# Nanobody mutations against a DUF3263 domain-containing protein

The target was a DUF3263 domain-containing protein from Actinomycetes.

Target sequence: MRRCHVDGAREPTSPGSGETPQLAERDTAILAFEGRWWRSPGAKEEAIRLEFSLSAARYYQLLAVLIDSPLALAYDPMLVKRLQRMREARAVARAGRSLTLRD

Starting nanobody (numbered sequentially, without an antibody scheme): EVQLVESGGGLVQAGGSLRLSCAASGFTVSSLFMDWYRQAPGKQRVVVASIDTDGSTWYSNSVKGRFTISRDNAKNTVYLQMNSLKPEDTAVYYCAALLLRGGGGSPEYWGQGTQVTVSS

Modelled complex:
């Protein structure tokens, strides 16, 4: 069965009562895309439009949700943890620049 | 000046092992996110292993259990131990360094690469 026949709808909002929750094909494609090297941000954004038919803004909105997903972590823990660490490091760097400016 | 120099590539039969080395200068390998990428013929360059500043390691699913990234801070060198090699591991392997506080998600410093060829 590609999708579960769900008769237990007691889960909070989804018919997938934990039977086989799994990433959508687009989500696995996004993770694969993030593991590739891009020469520039512009090249990456053009590839996003060509491969996903998404604006860069929409793509990054989806990615932000995806990197916090337990399903994504289970699917590709190396990539997801790397993306989380990079996000965390950028947040720390921005906070540090604000503190450095007070000096 | 930052430099990364890979070594240890070569021709090996399937099931064999190789150890790649990445000697770094101009920075301390424990201060940056250090990656191994590979690029197979006609394919995109992709990350296969990473080591964070705290020593935490991560691997792509295609190499997990077979490859091990490590570092030797005294030699300022990062290693990739590749075991149980398969023909699909044939690629140019790149050592790369990512500034965690830099502007991009892609590594900023790269070696020139070392060829690994796995024959069946």
């Amino acid at each position: 069965m590609r999708r579960c026949h769900v008769d237990g709808a007691r889960e909070p909002t989804s018919p997938g009562s934990g039977e086989t929750p799994q990433l959508a094909e687009r989500d696995t494609a996004i993770l694969a895309f993030e593991g590739r090297w891009w020469r520039s941000p512009g090249a990456k954004e053009e590839a996003i439009r060509l491969e996903f038919s998404l604006s860069a803004a929409r793509y990054y909105q989806l990615l932000a949700v995806l990197i916090d997903s337990p399903l994504a972590l289970a699917y590709d823990p190396m990539l997801v943890k790397r993306l989380q660490r990079m996000r965390e490091a950028r947040a720390v760097a921005r906070a540090g620049r604000s503190l450095t400016l007070r000096d | 000046e930052v430099q990364l120099v890979e070594s240890g590539g070569g021709l090996v039969q399937a099931g064999g092992s190789l150890r790649l080395s990445c000697a770094a200068s101009g920075f301390t390998v424990s201060s940056l996110f250090m990656d191994w990428y590979r690029q197979a013929p006609g394919k995109q360059r992709v990350v296969v292993a990473s080591i964070d500043t705290d020593g935490s390691t991560w691997y792509s699913n295609s190499v997990k259990g077979r490859f091990t990234i490590s570092r030797d801070n005294a030699k300022n060198t990062v290693y990739l131990q590749m075991n149980s090699l398969k023909p699909e591991d044939t690629a140019v392997y790149y050592c790369a360094a990512l500034l965690l506080r830099g502007g991009g998600g892609s590594p900023e410093y790269w070696g020139q690469g070392t060829q690994v060829t796995v024959s069946s």

All structures and outcomes described here were computed by a predictive model, and binding was never measured.

## Trial 1. Trp58Phe and Tyr59Trp

Trp58Phe and Tyr59Trp altered adjacent aromatics in CDR2 of the starting nanobody, which had no reliable placement on the target. The modelled interface improved greatly, and the variant became the current lead. Phe58 lay against target Met78, Lys81, Arg82 and Arg85, while Trp59 also met Met78. These rings probably suited the methionine and the aliphatic stems of the basic residues, although neither mutation was tested alone.

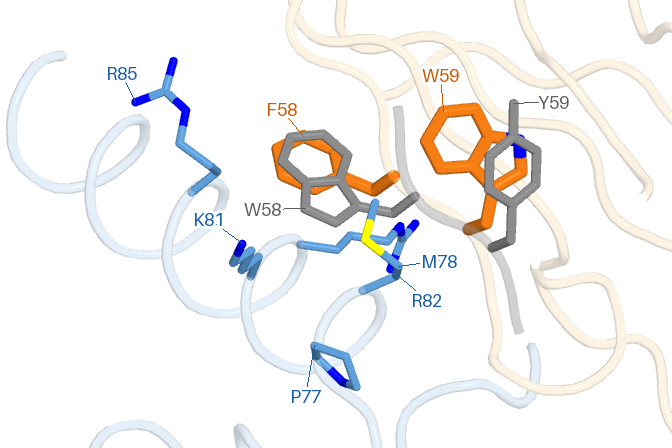
Trp58Phe and Tyr59Trp beside target Met78, Lys81, Arg82 and Arg85, with old side chains gray, new ones orange and target residues blue. These views use one predicted model apiece and draw its polar contacts as dashes; a bond that most other predictions lack is treated as absent in the text.

## Trial 2. Asp35Tyr and Ser50Thr

Asp35Tyr (CDR1) and Ser50Thr (CDR2) changed two partners of target Arg82: Asp35 had formed a salt bridge with it, and Ser50 a hydrogen bond. The variant severely underperformed the current lead in silico and was discarded. It could not be positioned with confidence, possibly because the arginine lost its countercharge or was crowded by larger neighbors.

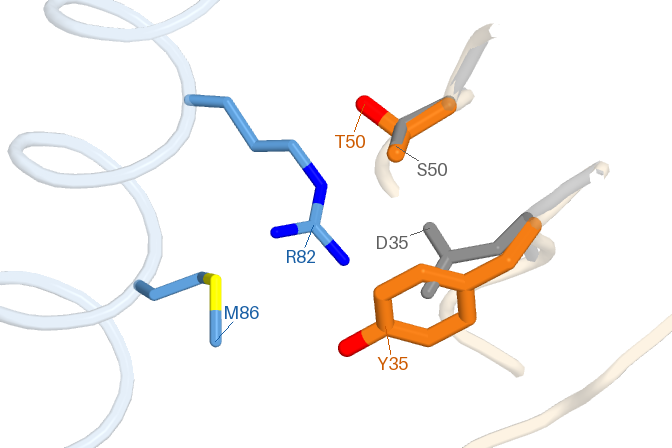
Asp35Tyr and Ser50Thr superimposed on the earlier pose, with target Arg82 and Met86.

## Trial 3. Asp35Trp and Leu100Ile

Asp35Trp replaced the salt-bridge partner of target Arg82, and Leu100Ile altered a CDR3 residue resting on target Ala89. The modelled interface deteriorated sharply, so neither was kept. Again no dependable complex emerged. Both trials at position 35 exchanged an acid for a bulky ring, suggesting a need for the carboxylate, but each included a second mutation.

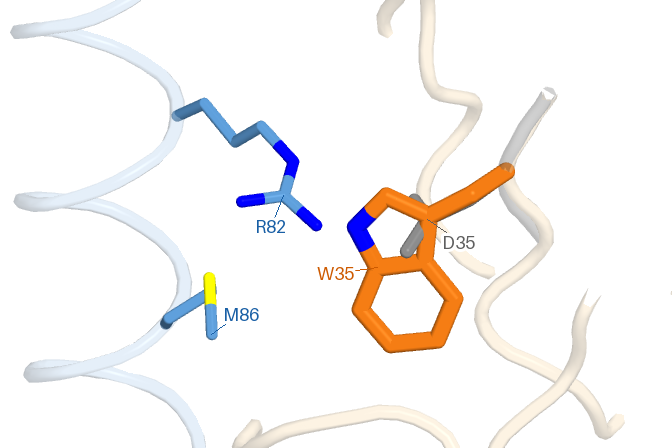
Asp35Trp overlaid on the earlier pose, near target Arg82 and Met86.

## Trial 4. Pro107Leu

Pro107Leu replaced a CDR3 proline that had grazed target Trp37. This variant outperformed the current lead in silico and succeeded it. Leu107 had no persistent contact, but binder Leu100 gained packing against target Met86 and Arg90, and the binder's Gly102 backbone hydrogen-bonded to target Arg94. Binder Phe33 and Leu98 lost packing with target Arg82 and Met86, respectively. Removing proline's backbone constraint may have let the loop settle differently along the target helix.

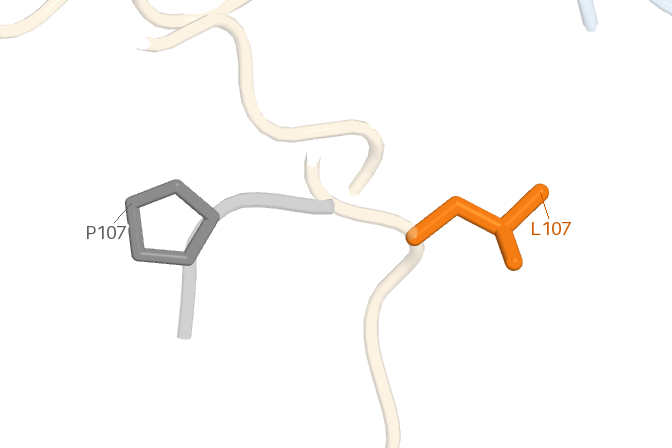
Pro107Leu with the previous binder superimposed on the new pose and no target residue near enough to draw.

## Trial 5. Phe33Leu and Tyr109Gln

Phe33Leu removed a CDR1 ring lying against target Arg85 and Met86, while Tyr109Gln changed a CDR3 residue with no lasting contact. A large deterioration of the modelled interface left the current lead in place. The pose shifted, and Leu33 only brushed target Arg82 and Met86. Binder Leu100 lost its packing with target Arg90, and binder Gly102 its bond to target Arg94. Leucine may have covered the helix less well than a flat ring, though Tyr109Gln could have contributed.

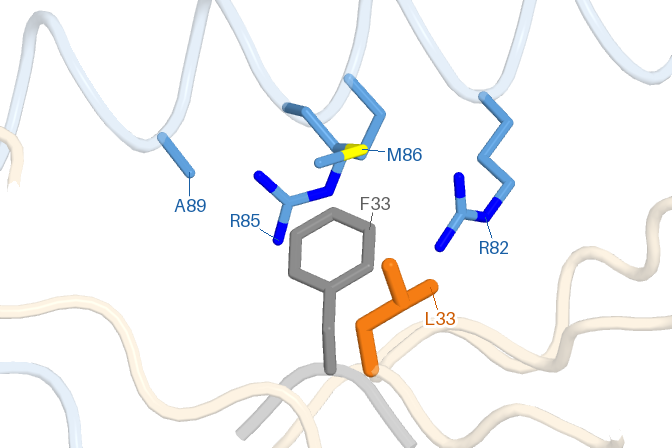
Phe33Leu with target Arg82, Arg85, Met86 and Ala89.

## Trial 6. Phe33Arg and Leu99Phe

Phe33Arg replaced the same ring on target Arg85 and Met86, and Leu99Phe enlarged a CDR3 residue in marginal contact with target Leu101. In silico, the pair underperformed by a wide margin and was dropped. No trustworthy binding geometry remained. Repulsion from the arginine-rich helix was a plausible cause, but the two effects could not be separated.

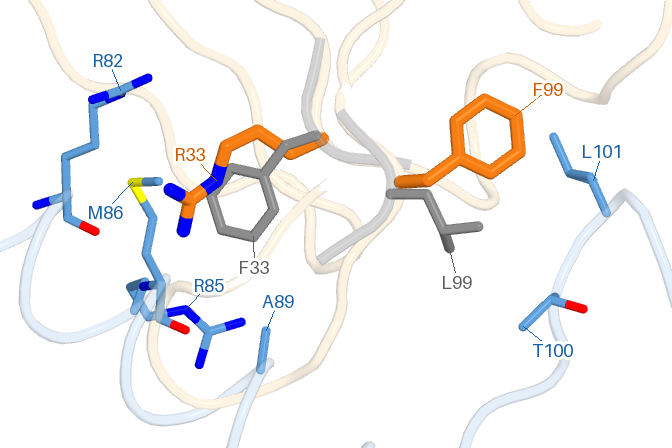
Phe33Arg and Leu99Phe mapped onto the earlier pose, with target Arg82, Arg85, Met86 and Leu101.

## Trial 7. Leu100Tyr

Leu100Tyr put an aromatic ring where the CDR3 leucine had touched target Met86, Ala89 and Arg90. The modelled interface deteriorated greatly, and leucine was retained. Tyr100 met the same residues, and new contacts joined binder Tyr37 to target Arg82 and binder Leu99 to target Leu101. However, binder Phe33 left target Met86, and binder Gly102 lost its bond to target Arg94. The larger side chain apparently fitted at its neighbors' expense.

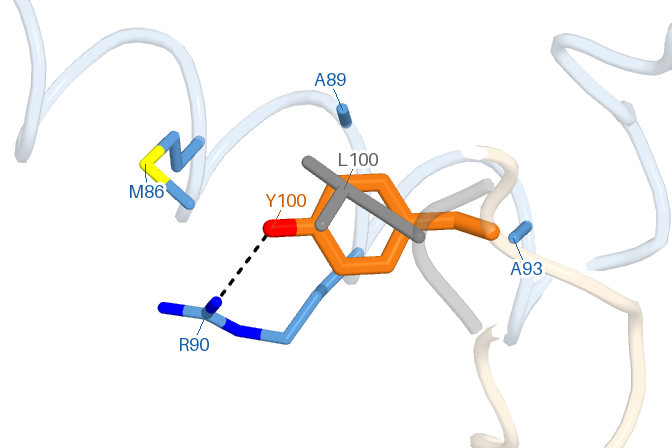
Leu100Tyr among target Met86, Ala89, Arg90 and Ala93.

## Trial 8. Phe27Ile and Trp59Phe

Phe27Ile changed a CDR1 residue that had skimmed target Leu101, and Trp59Phe shrank the CDR2 ring on target Met78. The variant was not carried forward, having heavily underperformed in silico. Ile27 had no stable contact, and Phe59 only grazed target Asp76 and Met78. In CDR3, Leu100 lost its packing with target Met86, and Gly102 its bond to target Arg94. Reduced coverage of Met78 may have mattered, as may a change in CDR1 shape.

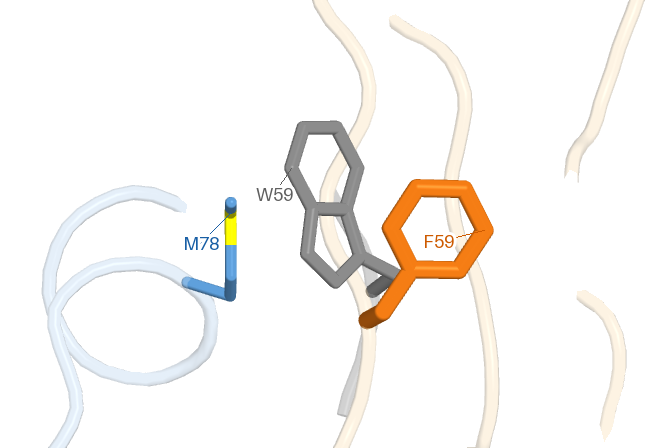
Trp59Phe next to target Met78.

## Trial 9. Asp54Glu and Phe58Tyr

In CDR2, Asp54Glu lengthened an acid salt-bridged to target Arg85, and Phe58Tyr added a hydroxyl to the ring on target Met78, Lys81, Arg82 and Arg85. The modelled interface improved, and both mutations entered the current lead. Glu54 kept the salt bridge, and Tyr58 kept the ring's contacts except Met78. Target Arg85 gained packing from binder Asp52 and a hydrogen bond from binder Thr53, while binder Phe33 reached target Ala89. Fuller enclosure of Arg85 plausibly explained the joint benefit.

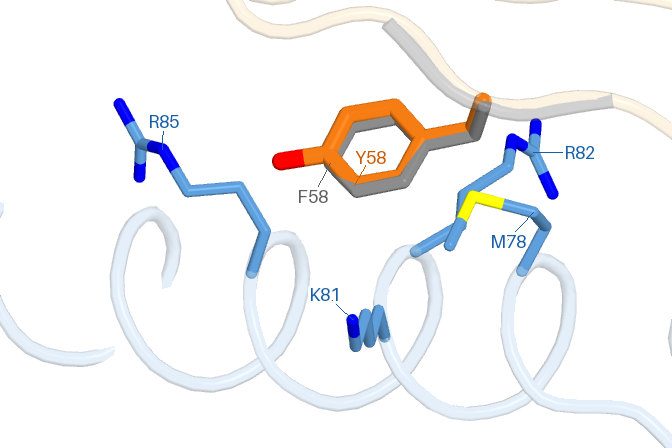
Phe58Tyr with target Met78, Lys81, Arg82 and Arg85.

## Trial 10. Leu99Asp and Arg101Thr

Leu99Asp and Arg101Thr altered CDR3, where Leu99 had rested on target Leu101 and Arg101 had shared a backbone hydrogen bond with target Arg90. The variant performed comparably in silico, and the current lead stood. Asp99 had no lasting contact, Thr101 lay against target Ala93, and binder Gly102 and Gly104 lost their bonds to target Arg94 and Arg90. The contacts did not explain why these losses were tolerated.

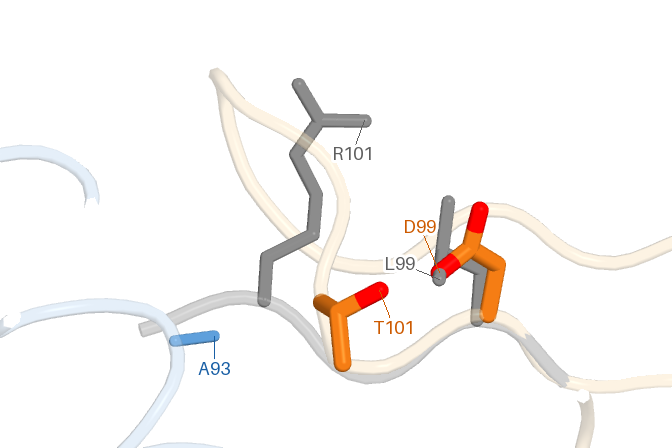
Leu99Asp and Arg101Thr with target Ala93, the previous binder overlaid on the new pose.

## Trial 11. Phe33Ile

Phe33Ile placed a branched aliphatic side chain where the CDR1 ring had spanned target Arg85, Met86 and Ala89. The modelled interface deteriorated severely, and the mutation was rejected. Ile33 scarcely reached Met86, binder Asp52 and Thr53 lost their packing and hydrogen bond with Arg85, and binder Val47 left target Arg82. Gains elsewhere, including a backbone bond between binder Gly26 and target Arg102, did not compensate. This single mutation suggested that the ring also supported the surrounding contacts.

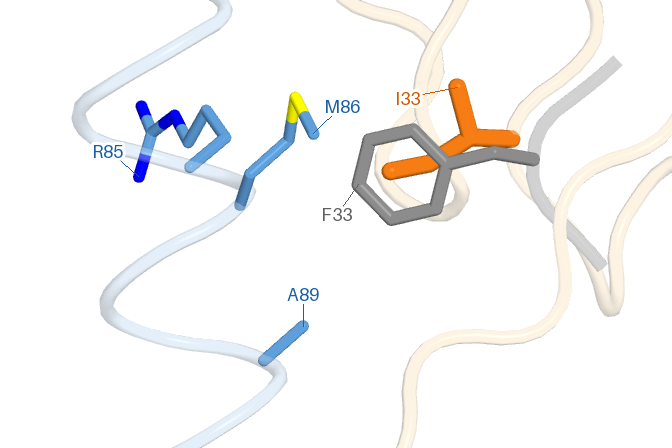
Phe33Ile facing target Arg85, Met86 and Ala89.

## Trial 12. Tyr58Phe and Gly102Asp

Tyr58Phe removed the hydroxyl from the ring on target Lys81, Arg82 and Arg85, and Gly102Asp changed the CDR3 glycine whose backbone bonded to target Arg94. Together they underperformed the current lead in silico and were set aside. Phe58 kept those partners, and Asp102 packed against target Arg94 and formed salt bridges with it and Arg97. Yet Arg85 lost binder Asp52's packing and Thr53's hydrogen bond, which may have outweighed the new charge pairs.

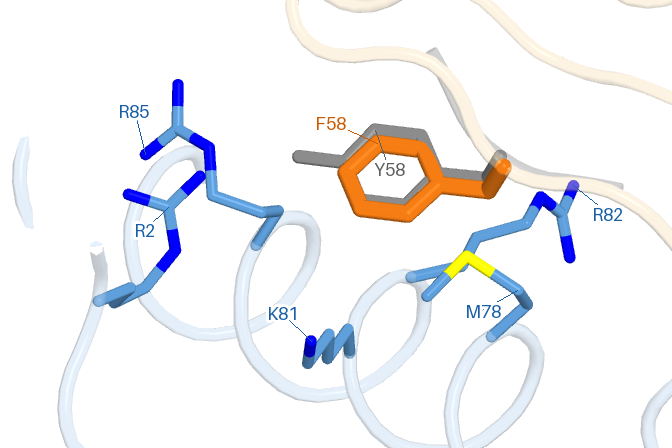
Tyr58Phe alongside target Met78, Lys81, Arg82 and Arg85.

## Trial 13. Leu99Asp and Leu100Tyr

Leu99Asp and Leu100Tyr replaced adjacent CDR3 leucines, the first lying on target Leu101 and the second on target Met86 and Arg90. The modelled interface deteriorated, so both leucines stayed. Asp99 had no persistent partner and Tyr100 preserved the packing, but binder Gly102 and Gly104 lost their backbone bonds to the target. Tyrosine was the likelier cause, since it had been unfavorable alone in trial 7.

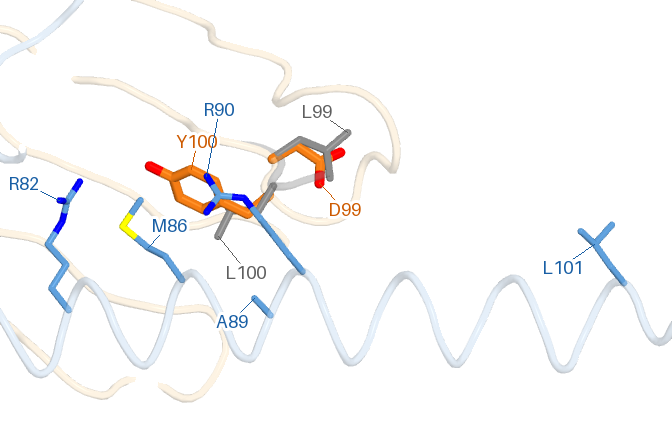
Leu99Asp and Leu100Tyr with target Met86, Ala89, Arg90 and Leu101.

## Trial 14. Gly102Asn

Gly102Asn added a neutral polar side chain where the CDR3 backbone had hydrogen-bonded to target Arg94. The variant underperformed in silico and was not adopted. Asn102 leaned against Arg94 without that bond. Glycine may have allowed a backbone geometry less accessible to asparagine or to the aspartate of trial 12.

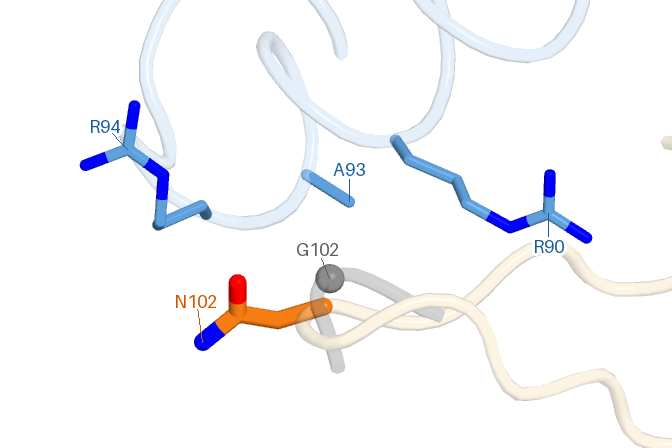
Gly102Asn near target Arg90, Ala93 and Arg94.

## Trial 15. Arg101Thr

Arg101Thr, now alone, replaced the CDR3 residue sharing a backbone hydrogen bond with target Arg90. The modelled interface neither improved nor deteriorated appreciably, and the current lead was kept. Thr101 made only glancing contact with target Arg90 and Ala93. Together with trial 10, this implied that the binder's arginine side chain contributed little.

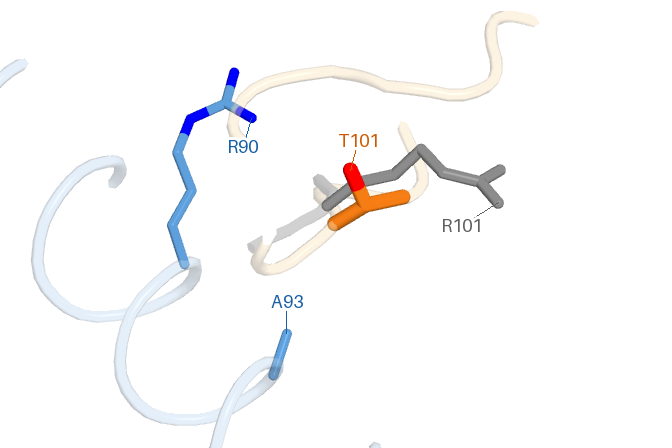
Arg101Thr beside target Arg90 and Ala93.

## Trial 16. Phe33Tyr and Gly105Ala

Phe33Tyr added a hydroxyl to the ring on target Arg85, Met86 and Ala89, while Gly105Ala changed a CDR3 glycine whose backbone bonded to target Arg90. This combination greatly underperformed in silico and was discarded. Tyr33 retained only Arg85, Ala105 had no stable contact, and binder Thr53 and Gly104 lost their hydrogen bonds to the target. A hydroxyl on a nonpolar patch, a more restricted CDR3 backbone, or both could have been responsible.

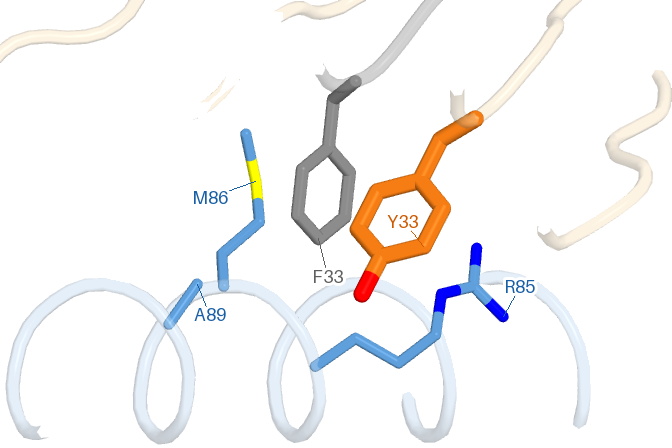
Phe33Tyr with target Arg85, Met86 and Ala89.

## Trial 17. Glu54Asp and Glu108Asp

Glu54Asp and Glu108Asp shortened two acids, the first salt-bridged to target Arg85 from CDR2 and the second hydrogen-bonded to target Trp37 from CDR3. The modelled interface deteriorated sharply, leaving the current lead unchanged. Asp54 kept its salt bridge, but Asp108 no longer engaged the target. Arg85 lost binder Asp52's packing and Thr53's hydrogen bond, and binder Gly102 lost its bond to target Arg94. Because charge was conserved, reach probably mattered at one or both positions.

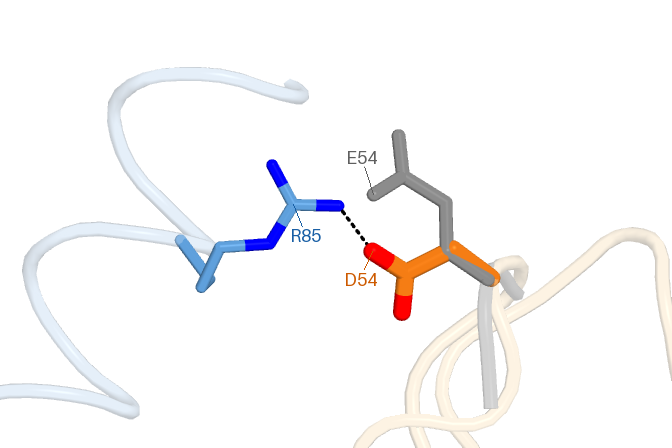
Glu54Asp next to target Arg85.

## Final design and target preferences

The best design overall came from trial 9 and carried Asp54Glu, Trp58Tyr, Tyr59Trp and Pro107Leu. It far outperformed the starting nanobody in silico, with a confidently predicted interface.

Final sequence: EVQLVESGGGLVQAGGSLRLSCAASGFTVSSLFMDWYRQAPGKQRVVVASIDTEGSTYWSNSVKGRFTISRDNAKNTVYLQMNSLKPEDTAVYYCAALLLRGGGGSLEYWGQGTQVTVSS

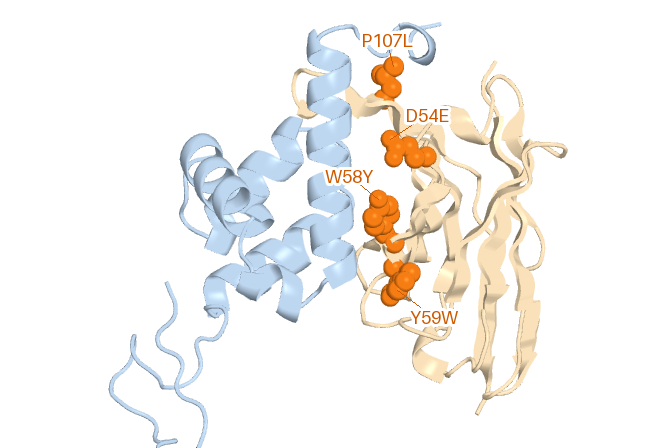
The whole final complex, with the target pale blue, the binder pale orange and side chains differing from the start as orange spheres.

The predictions favored a binder that met the target's arginine-rich helix with acids, hydroxyl groups and aromatic rings. Binder Asp35 and Ser50 held target Arg82, while binder Asp52, Thr53 and Glu54 surrounded target Arg85. Binder Tyr58 covered target Lys81, Arg82 and Arg85, and binder Trp59 covered target Met78. Around target Met86, single mutations supported phenylalanine at binder position 33 and leucine at 100.

In CDR3, the predictions favored leucine over proline at 107 and glycine at 102, whose backbone bonded to target Arg94. Binder Gly104 and Gly105 similarly engaged target Arg90, and binder Glu108 reached target Trp37. Framework residues 37, 44 to 47 and 110 contacted the target's Gly35 to Trp37 segment but were never varied.

Binder positions 99 and 101 appeared tolerant. The predictions disfavored every tested replacement of binder Phe33, tyrosine at 100 and side chains at 102. On the weaker evidence of paired mutations, they also disfavored bulky rings at 35, a smaller ring at 59 and shorter acids at 54 and 108.